# A nanobody against the quinol monooxygenase YgiN

The target is YgiN from Actinomycetes, possibly just one domain of it: MTVDRGQWTLLEAQPGKGDVLAEFLRECHGLAASETGTVAWLALRLSETTFGLLATFQGEPARRVHLAGAIPAGIAHAAGELLAGEPDSRPVDILGAT

The starting binder is a 124-residue nanobody: QVQLVESGGGLVQPGGSLRLSCAASGFTIDDYIMGWFRQDPGKEREFVAALRDKISFTAYADSVKGRFTISRDNAKNTLYLQMNNPKPEDTAVYYCARIRSLINWDSVENVDYWGQGTQVTVSS

The predicted pose of the binder on its target:
Amino acid sequence: MTVDRGQWTLLEAQPGKGDVLAEFLRECHGLAASETGTVAWLALRLSETTFGLLATFQGEPARRVHLAGAIPAGIAHAAGELLAGEPDSRPVDILGAT
Amino acid sequence: QVQLVESGGGLVQPGGSLRLSCAASGFTIDDYIMGWFRQDPGKEREFVAALRDKISFTAYADSVKGRFTISRDNAKNTLYLQMNNPKPEDTAVYYCARIRSLINWDSVENVDYWGQGTQVTVSS
């Protein structure tokens, strides 16, 4: 089966919270590693306070499982303490992956 | 051996102040998320506050924001809870806690070590 679905999420940390959000996302990697339907999970630090997440899947059912899982729930729980605004999260098609 | 020993509990008047201490041994508090939880008789423990200064993390339960302040003294390996303007509903046993994770820091399931607790009673 082909890796053809993804979820892209942009996160902006509150001022001074970039390092705590980075550490939070390092811990989320442990949760992602146990998600059997998530093929790749990447957390990217784009600047001091701006972060990107890319999760990839073989098909839409695996994406839906991830979206109902512990990582989105953990981000939503932490949002009031760590984030400057709502996560900007959107589905994407994966045009190529190796 | 990891130990957390709370002190400073007692009787306080509404509107007064009290400072709780938690002396830690067997580990360096600055390397961990440290926190305070509390428990009313017959109820589950509830989150009060947590911090890890190394990464500038602090969090408070909504019910105590603006009134309680969590802090630490790394030289004494001691965690503090400054309780200003306490209310009768703040009456509880207060527990020092070492917290495993930034994911759900306010969940009792994320606590790997507890202190013995110290009673705080806010007179009504």
């Amino acid at each position: 089966m082909t890796v053809d679905r993804g979820q892209w999420t942009l996160l902006e940390a509150q001022p001074g919270k970039g390092d705590v959000l980075a550490e939070f996302l390092r811990e989320c990697h442990g949760l992602a590693a146990s998600e059997t339907g998530t093929v790749a999970w990447l957390a990217l630090r784009l600047s001091e306070t701006t972060f990107g997440l890319l999760a990839t899947f073989q098909g839409e059912p695996a994406r839906r499982v991830h979206l109902a899982g512990a990582i989105p729930a953990g981000i939503a729980h932490a949002a009031g303490e760590l984030l400057a605004g709502e996560p900007d999260s959107r589905p994407v098609d994966i045009l190529g992956a190796t | 051996q990891v130990q957390l020993v709370e002190s400073g509990g007692g009787l306080v008047q509404p509107g007064g102040s009290l400072r709780l201490s938690c002396a830690a041994s067997g580990f360096t508090i600055d390397d961990y998320i440290m926190g305070w939880f509390r428990q009313d008789p017959g109820k589950e423990r509830e989150f009060v506050a947590a911090l890890r200064d190394k990464i500038s993390f602090t969090a408070y339960a909504d019910s105590v924001k603006g009134r309680f302040t969590i802090s630490r003294d790394n030289a004494k390996n001691t965690l503090y809870l400054q309780m200003n303007n306490p209310k009768p509903e703040d009456t509880a046993v207060y527990y020092c806690a070492r917290i495993r994770s930034l994911i759900n820091w306010d969940s009792v399931e994320n606590v790997d070590y507890w202190g013995q607790g110290t009673q705080v009673t806010v007179s009504s």

The site is mostly helical, spanning the target's Lys17 to Leu31 and Ala70 to Leu82. The nanobody meets it with its CDR2 and CDR3 loops and with framework Lys65. Both chains are numbered sequentially, without an antibody scheme. All structures and outcomes here are computed, and none has been confirmed by experiment.

Every mutation is in the binder, and each mutant is compared with the baseline, the best design so far.

## CDR3 and the surface around Glu27

The binder's Ile103 rests on target Phe24, Glu27, Cys28 and Leu31, and its Trp105 on Ala78 and Glu81. Would Ile103→Asp with Trp105→Phe hurt how it sticks? Yes, it's predicted to hurt badly. No reliable binding arrangement emerges. Aspartate brings charge to a largely greasy patch and phenylalanine offers less surface, so either could be responsible.

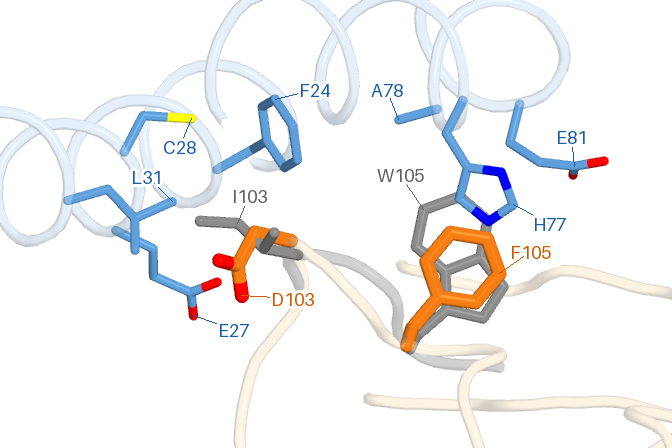
Ile103→Asp and Trp105→Phe near Phe24, Leu31 and Ala78, with old side chains gray, new ones orange and target residues blue. Dashes in these pictures mark polar contacts in a single prediction; only those that persist from model to model count as bonds in the text.

Phe57 lies against target Val20, and Ser101 hydrogen-bonds to Glu27. Does Phe57→Trp with Ser101→Ala disrupt association? Yes, predicted association is severely disrupted. Tryptophan still meets Val20, but alanine only grazes Glu27, which now bonds to the Ile103 backbone. The binder's Ala59 leaves Glu81, perhaps because the larger ring displaces CDR2.

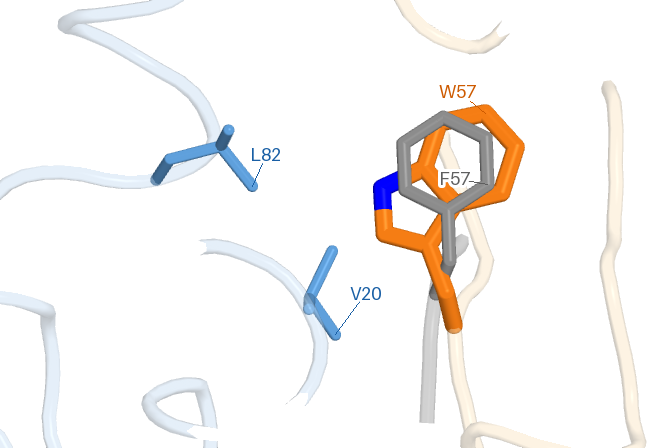
Phe57→Trp beside target Val20 and Leu82.

Ile103 sits on its Phe24-to-Leu31 patch, while Asn104 just brushes target His77. Would you expect Ile103→Tyr with Asn104→Tyr to destabilise the complex? No, it is likely stabilised, and this becomes the baseline. Tyr103 covers Leu31, Ala70 and Gly74, and Tyr104 covers Ala73, Gly74 and His77. They hydrogen-bond to the backbones of Ala70 and Ala73 respectively. Small target residues probably let the rings lie close, outweighing a lost bond from Leu102's backbone to Glu27.

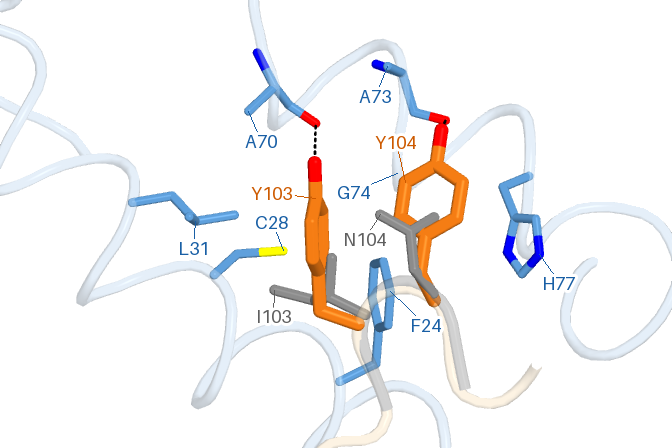
Ile103→Tyr and Asn104→Tyr among target Leu31, Ala70, Ala73, Gly74 and His77.

Next to the new Tyr103 on Leu31, Leu102 nestles against target Val20, Glu23 and Phe24. Would Leu102→Asp with Tyr103→His hurt binding? Yes, it should hurt greatly. The model cannot place the binder with confidence. Both replacements are more polar, and aspartate may also be repelled by Glu23 and Glu27.

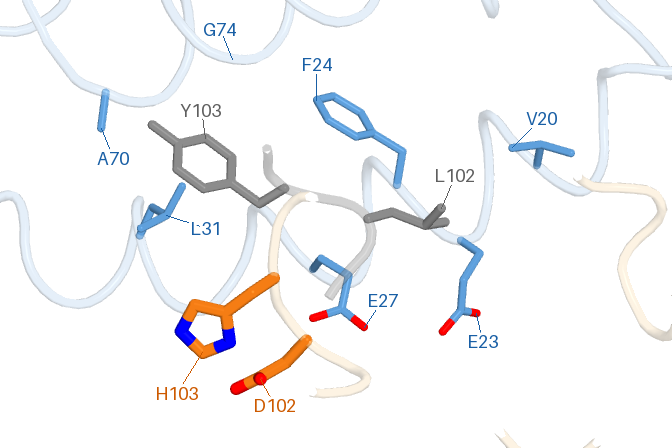
Leu102→Asp and Tyr103→His overlaid on the baseline pose, near target Val20, Phe24 and Leu31.

Arg52 hardly reaches target Glu23, and Ser101 now only skims Glu27. Does Arg52→Lys with Ser101→Gly disrupt association? No, association is predicted to improve, and both mutations are kept. Lysine finds no consistent partner, but the backbones of Leu102 and Tyr103 gain hydrogen bonds to Glu27. Glycine's flexibility may let the loop settle there, though it is not tested alone.

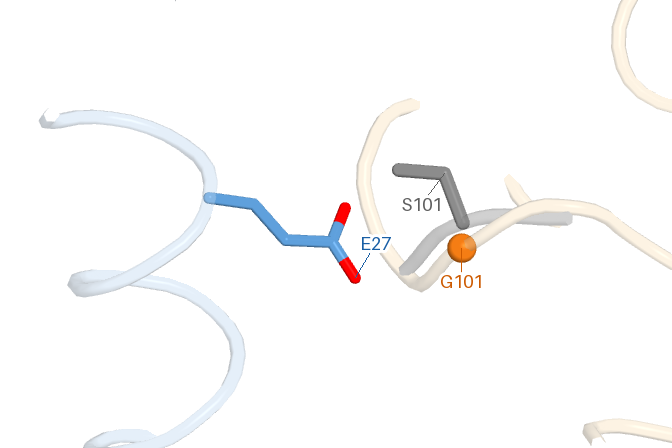
Ser101→Gly beside target Glu27.

## The His77 side and the CDR2 turn

Ser56 grazes target Gly16, Lys17 and Val20, while Tyr104 covers Ala73, Gly74 and His77. Would you expect Ser56→Gly with Tyr104→Phe to destabilise the complex? No, stability likely stays about the same, so the baseline stands. Phenylalanine loses the bond to Ala73 but keeps the packing, suggesting that the ring matters more than its hydroxyl.

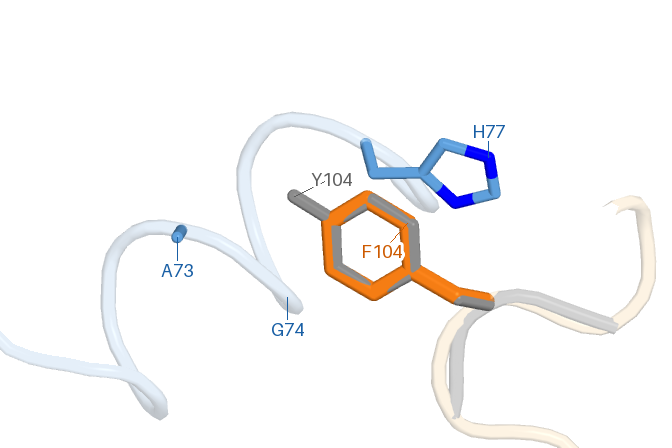
Tyr104→Phe against target Ala73, Gly74 and His77.

Leu102 contacts target Val20, Glu23, Phe24 and Glu27, and Asp106 hydrogen-bonds to His77. Would Leu102→Val with Asp106→Trp hurt binding? Yes, the predicted damage is large. No dependable pose results. Valine may be too short for its patch, and tryptophan replaces a compact hydrogen-bond acceptor with bulk.

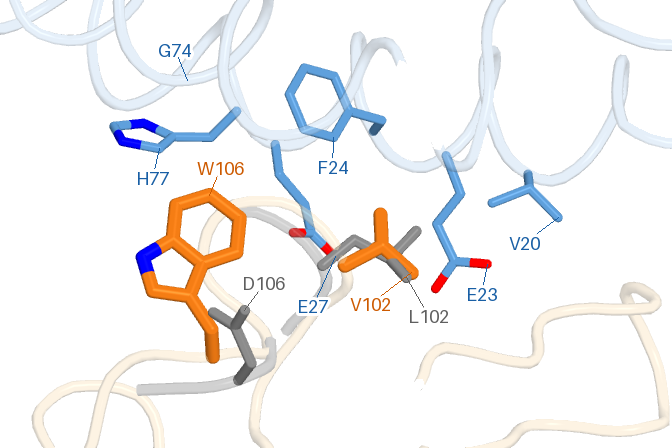
Leu102→Val and Asp106→Trp near target Val20, Phe24 and His77.

Ser56 sits lightly by target Gly16, Lys17 and Val20, and Thr58 by Lys17 and Glu81. Does Ser56→Thr with Thr58→Gly disrupt association? Yes, drastically in the prediction. The binder's placement becomes uncertain. Such faint contacts don't explain this, though a change in CDR2's shape might.

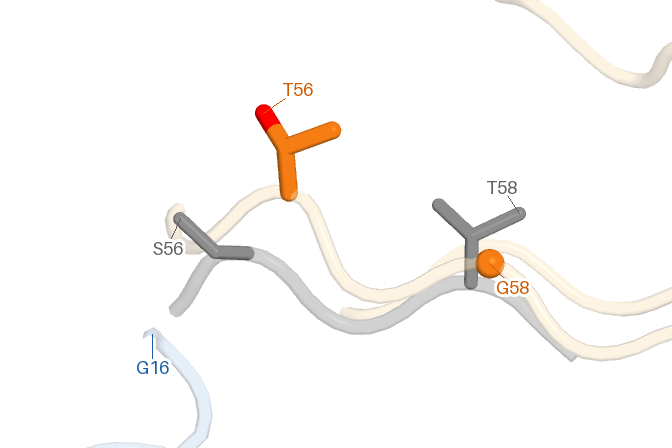
Ser56→Thr and Thr58→Gly superimposed on the baseline pose, near target Gly16.

Leu102 and Tyr103 cover target Val20, Phe24 and Leu31 between them, and both bond to Glu27. Would you expect Leu102→Ser with Tyr103→Asp to destabilise the complex? Yes, it is likely much less stable. No convincing complex forms in the model. Small polar side chains presumably cannot cover this hydrophobic surface.

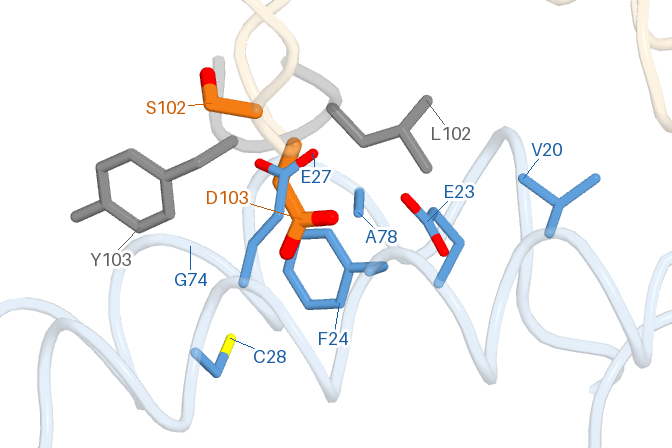
Leu102→Ser and Tyr103→Asp laid over the baseline pose, near target Val20, Phe24 and Glu27.

Asp53 has no lasting target contact, and Ser56 only skims Gly16, Lys17 and Val20. Would Asp53→Glu with Ser56→Gly hurt binding? No, it should actually help, and the pair joins the baseline. Neither residue gains a contact, but Phe57 now reaches target Leu82, hinting at a better-seated loop. Gly56 brought no net gain alongside Phe104, so the credit remains unclear.

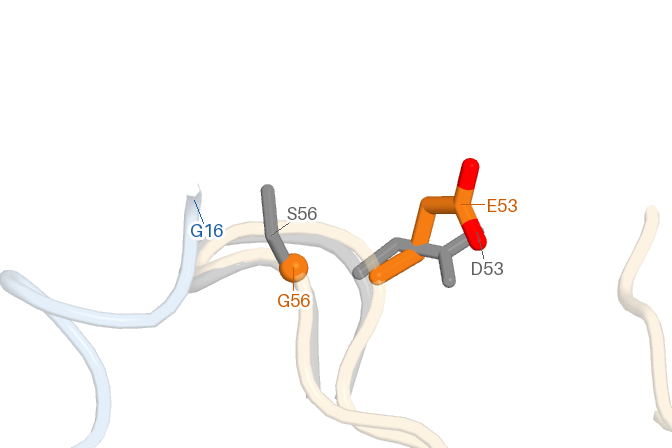
Asp53→Glu and Ser56→Gly near target Gly16.

## The contacts with Ala73, Val20 and Phe24

Thr58 brushes target Lys17 and Glu81, while Tyr104 lies on Ala73 and His77. Does Thr58→Phe with Tyr104→Lys disrupt association? Yes, the modelled association is far weaker. Phe58 adds no real contact, Lys104 scarcely reaches His77, and Trp105 loses its own packing on His77. A flexible, charged chain is probably a poor substitute for the ring.

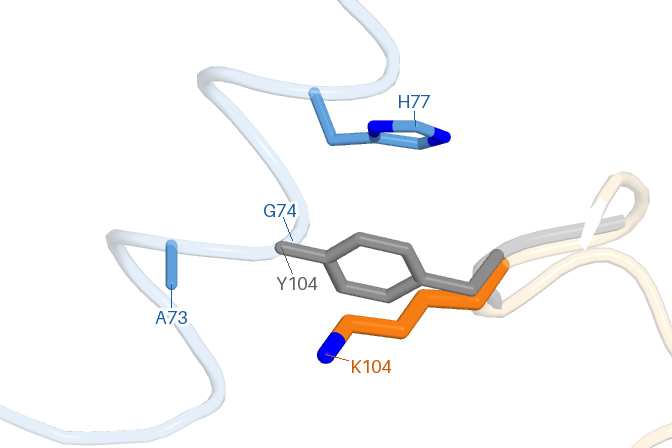
Tyr104→Lys beside target Ala73, Gly74 and His77.

Ile55 leans on target Val20 and Glu23, and Tyr104 on Ala73 and His77. Would you expect Ile55→Asp with Tyr104→Ile to destabilise the complex? Yes, it is likely destabilised severely. The binder has no trustworthy pose. Aspartate would face acidic Glu23, and isoleucine lacks tyrosine's flat surface.

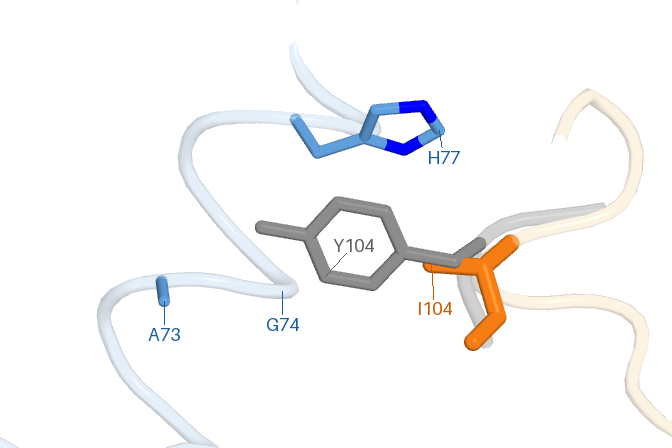
Tyr104→Ile overlaid on the baseline pose, by target Ala73, Gly74 and His77.

Phe57 touches target Val20 and Leu82, and Asp106 bonds to His77. Would Phe57→Tyr with Asp106→Leu hurt binding? Yes, it's predicted to hurt a great deal. The model settles on no firm arrangement. The added hydroxyl may sit poorly between hydrophobic residues, and leucine's side chain cannot hydrogen-bond.

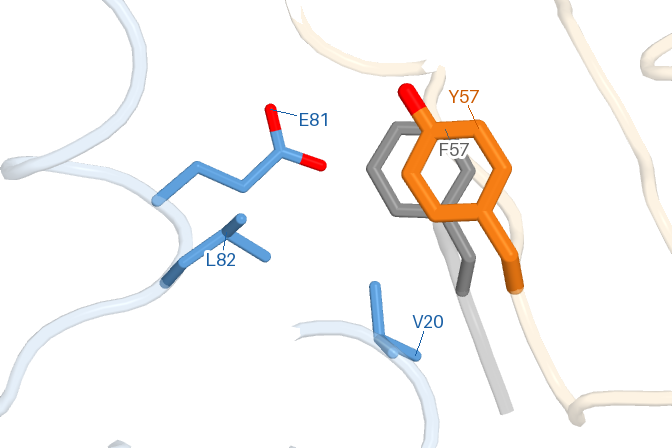
Phe57→Tyr near target Val20, Glu81 and Leu82.

Gly101 barely meets target Glu27, while Leu102 covers Val20, Glu23 and Phe24. Does Gly101→Ser with Leu102→Met disrupt association? Yes, predicted association weakens. Serine bonds to Glu27, but the backbone bonds from positions 102 and 103 disappear. Methionine lies on Phe24 and Glu27, leaving Val20 and Glu23. The new bond apparently cannot repay these losses.

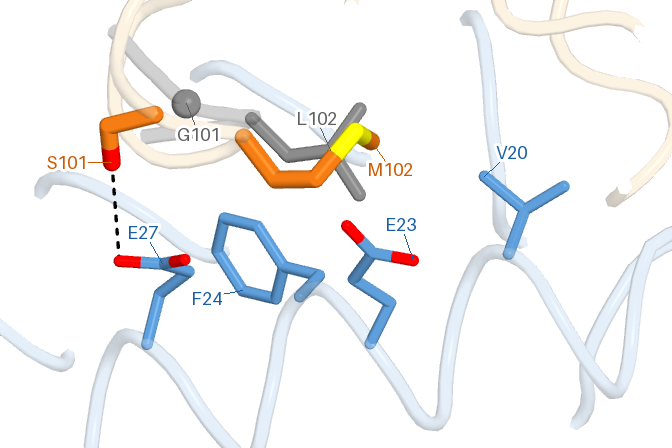
Gly101→Ser and Leu102→Met beside target Val20, Glu23, Phe24 and Glu27.

## The helix bearing His77 and Glu81

Tyr104 bonds to the backbone of target Ala73, and Asp106 both bonds to and presses on His77. Would you expect Tyr104→Phe with Asp106→Ser to destabilise the complex? Yes, it is likely destabilised. Phenylalanine keeps the ring contacts, while serine bonds to His77 without packing on it. Trp105 gains Leu82, but Ile55 loses Glu23. Since Phe104 was tolerated in another pairing, suspicion falls on losing aspartate's size or charge.

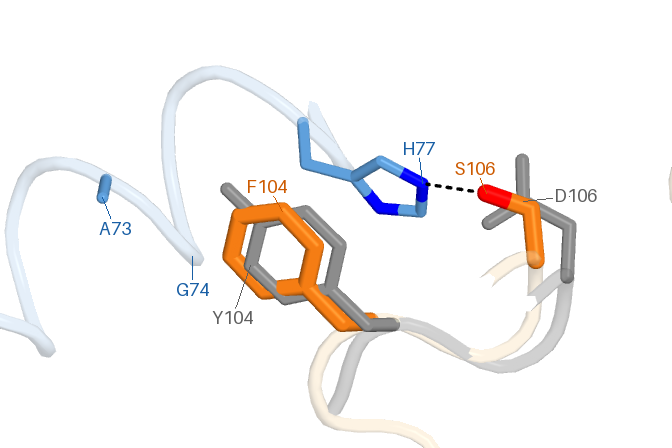
Tyr104→Phe and Asp106→Ser by target Ala73, Gly74 and His77.

Gly56 skims target Lys17 and Val20, and Ala59 rests on Glu81. Would Gly56→Val with Ala59→Tyr hurt binding? Yes, it should hurt substantially. Tyrosine still touches Glu81, but Lys65 loses its salt bridge to that residue and Phe57 leaves Leu82. The extra bulk may push this edge of the binder away.

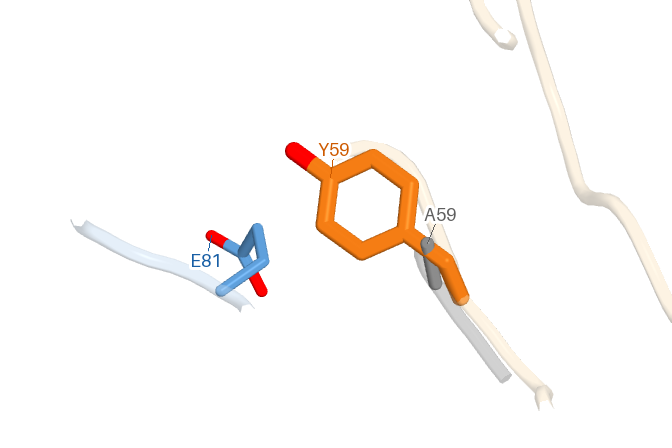
Ala59→Tyr beside target Glu81.

Ile55 contacts target Val20 and Glu23, with Ala59 on Glu81. Does Ile55→Leu with Ala59→Tyr disrupt association? Yes, the predicted disruption is severe. No credible pose is found. Tyr59 recurs from the previous mutant, making crowding a plausible cause, although leucine's different branching may contribute.

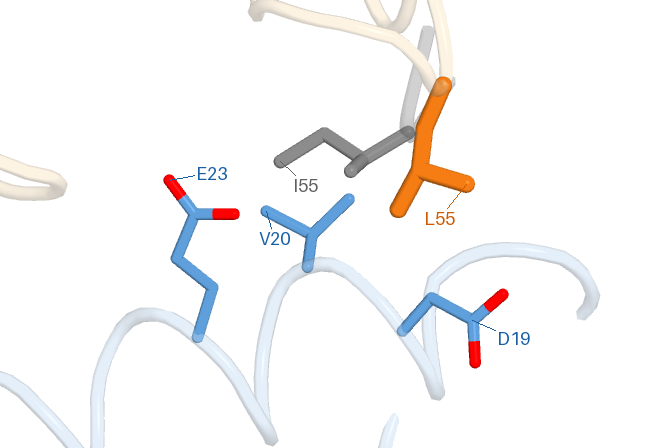
Ile55→Leu superimposed on the baseline pose, near target Asp19, Val20 and Glu23.

Ala59 sits against target Glu81, and Tyr104 against Ala73 and His77. Would you expect Ala59→Ile with Tyr104→Arg to destabilise the complex? Yes, it is likely far less stable. Isoleucine keeps Glu81, but arginine holds only His77, and Phe57 again loses Leu82. Both crowding at 59 and the missing ring at 104 would fit.

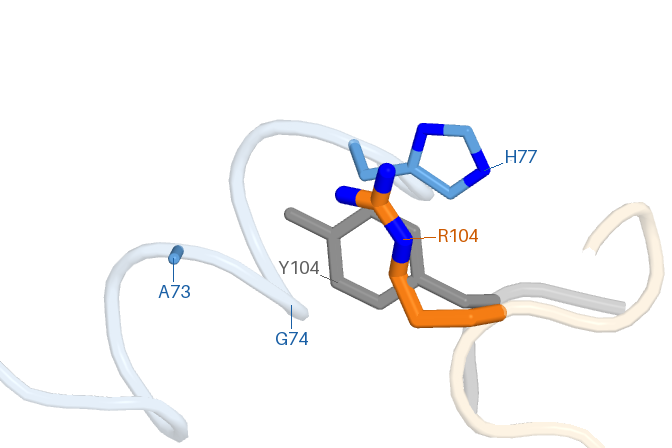
Tyr104→Arg beside target Ala73, Gly74 and His77.

## The whole interface

The best design carries Arg52→Lys, Asp53→Glu, Ser56→Gly, Ser101→Gly, Ile103→Tyr and Asn104→Tyr. It is predicted to bind far better than the start, with a confidently modelled interface in which Lys52 now forms a salt bridge with target Glu23.

Its sequence is: QVQLVESGGGLVQPGGSLRLSCAASGFTIDDYIMGWFRQDPGKEREFVAALKEKIGFTAYADSVKGRFTISRDNAKNTLYLQMNNPKPEDTAVYYCARIRGLYYWDSVENVDYWGQGTQVTVSS

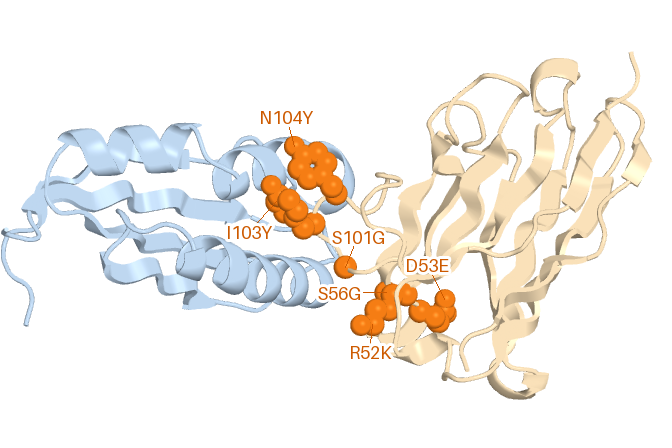
The final complex, with the target pale blue, the binder pale orange and side chains that differ from the start as orange spheres.

What does this target want? Mutations came in pairs, so single preferences are inferred. In CDR3, the predictions favor leucine at 102 on target Val20 and Phe24, tyrosine at 103 across Leu31, Ala70 and Gly74, and an aromatic ring at 104 on Ala73 and His77. They also favor Trp105 along His77, Ala78 and Glu81, Asp106 bonded to His77, and glycine at 101, where it may help the neighbouring backbone reach Glu27.

In and around CDR2, they favor hydrophobic Ile55 and Phe57 on target Val20, small residues at 56 and 59, and lysines at 52 and 65 facing Glu23 and Glu81. They argue against acidic residues at 55, 102 or 103, lysine, arginine or isoleucine at 104, hydrophobic replacements at 106, and added bulk at 57 or 59.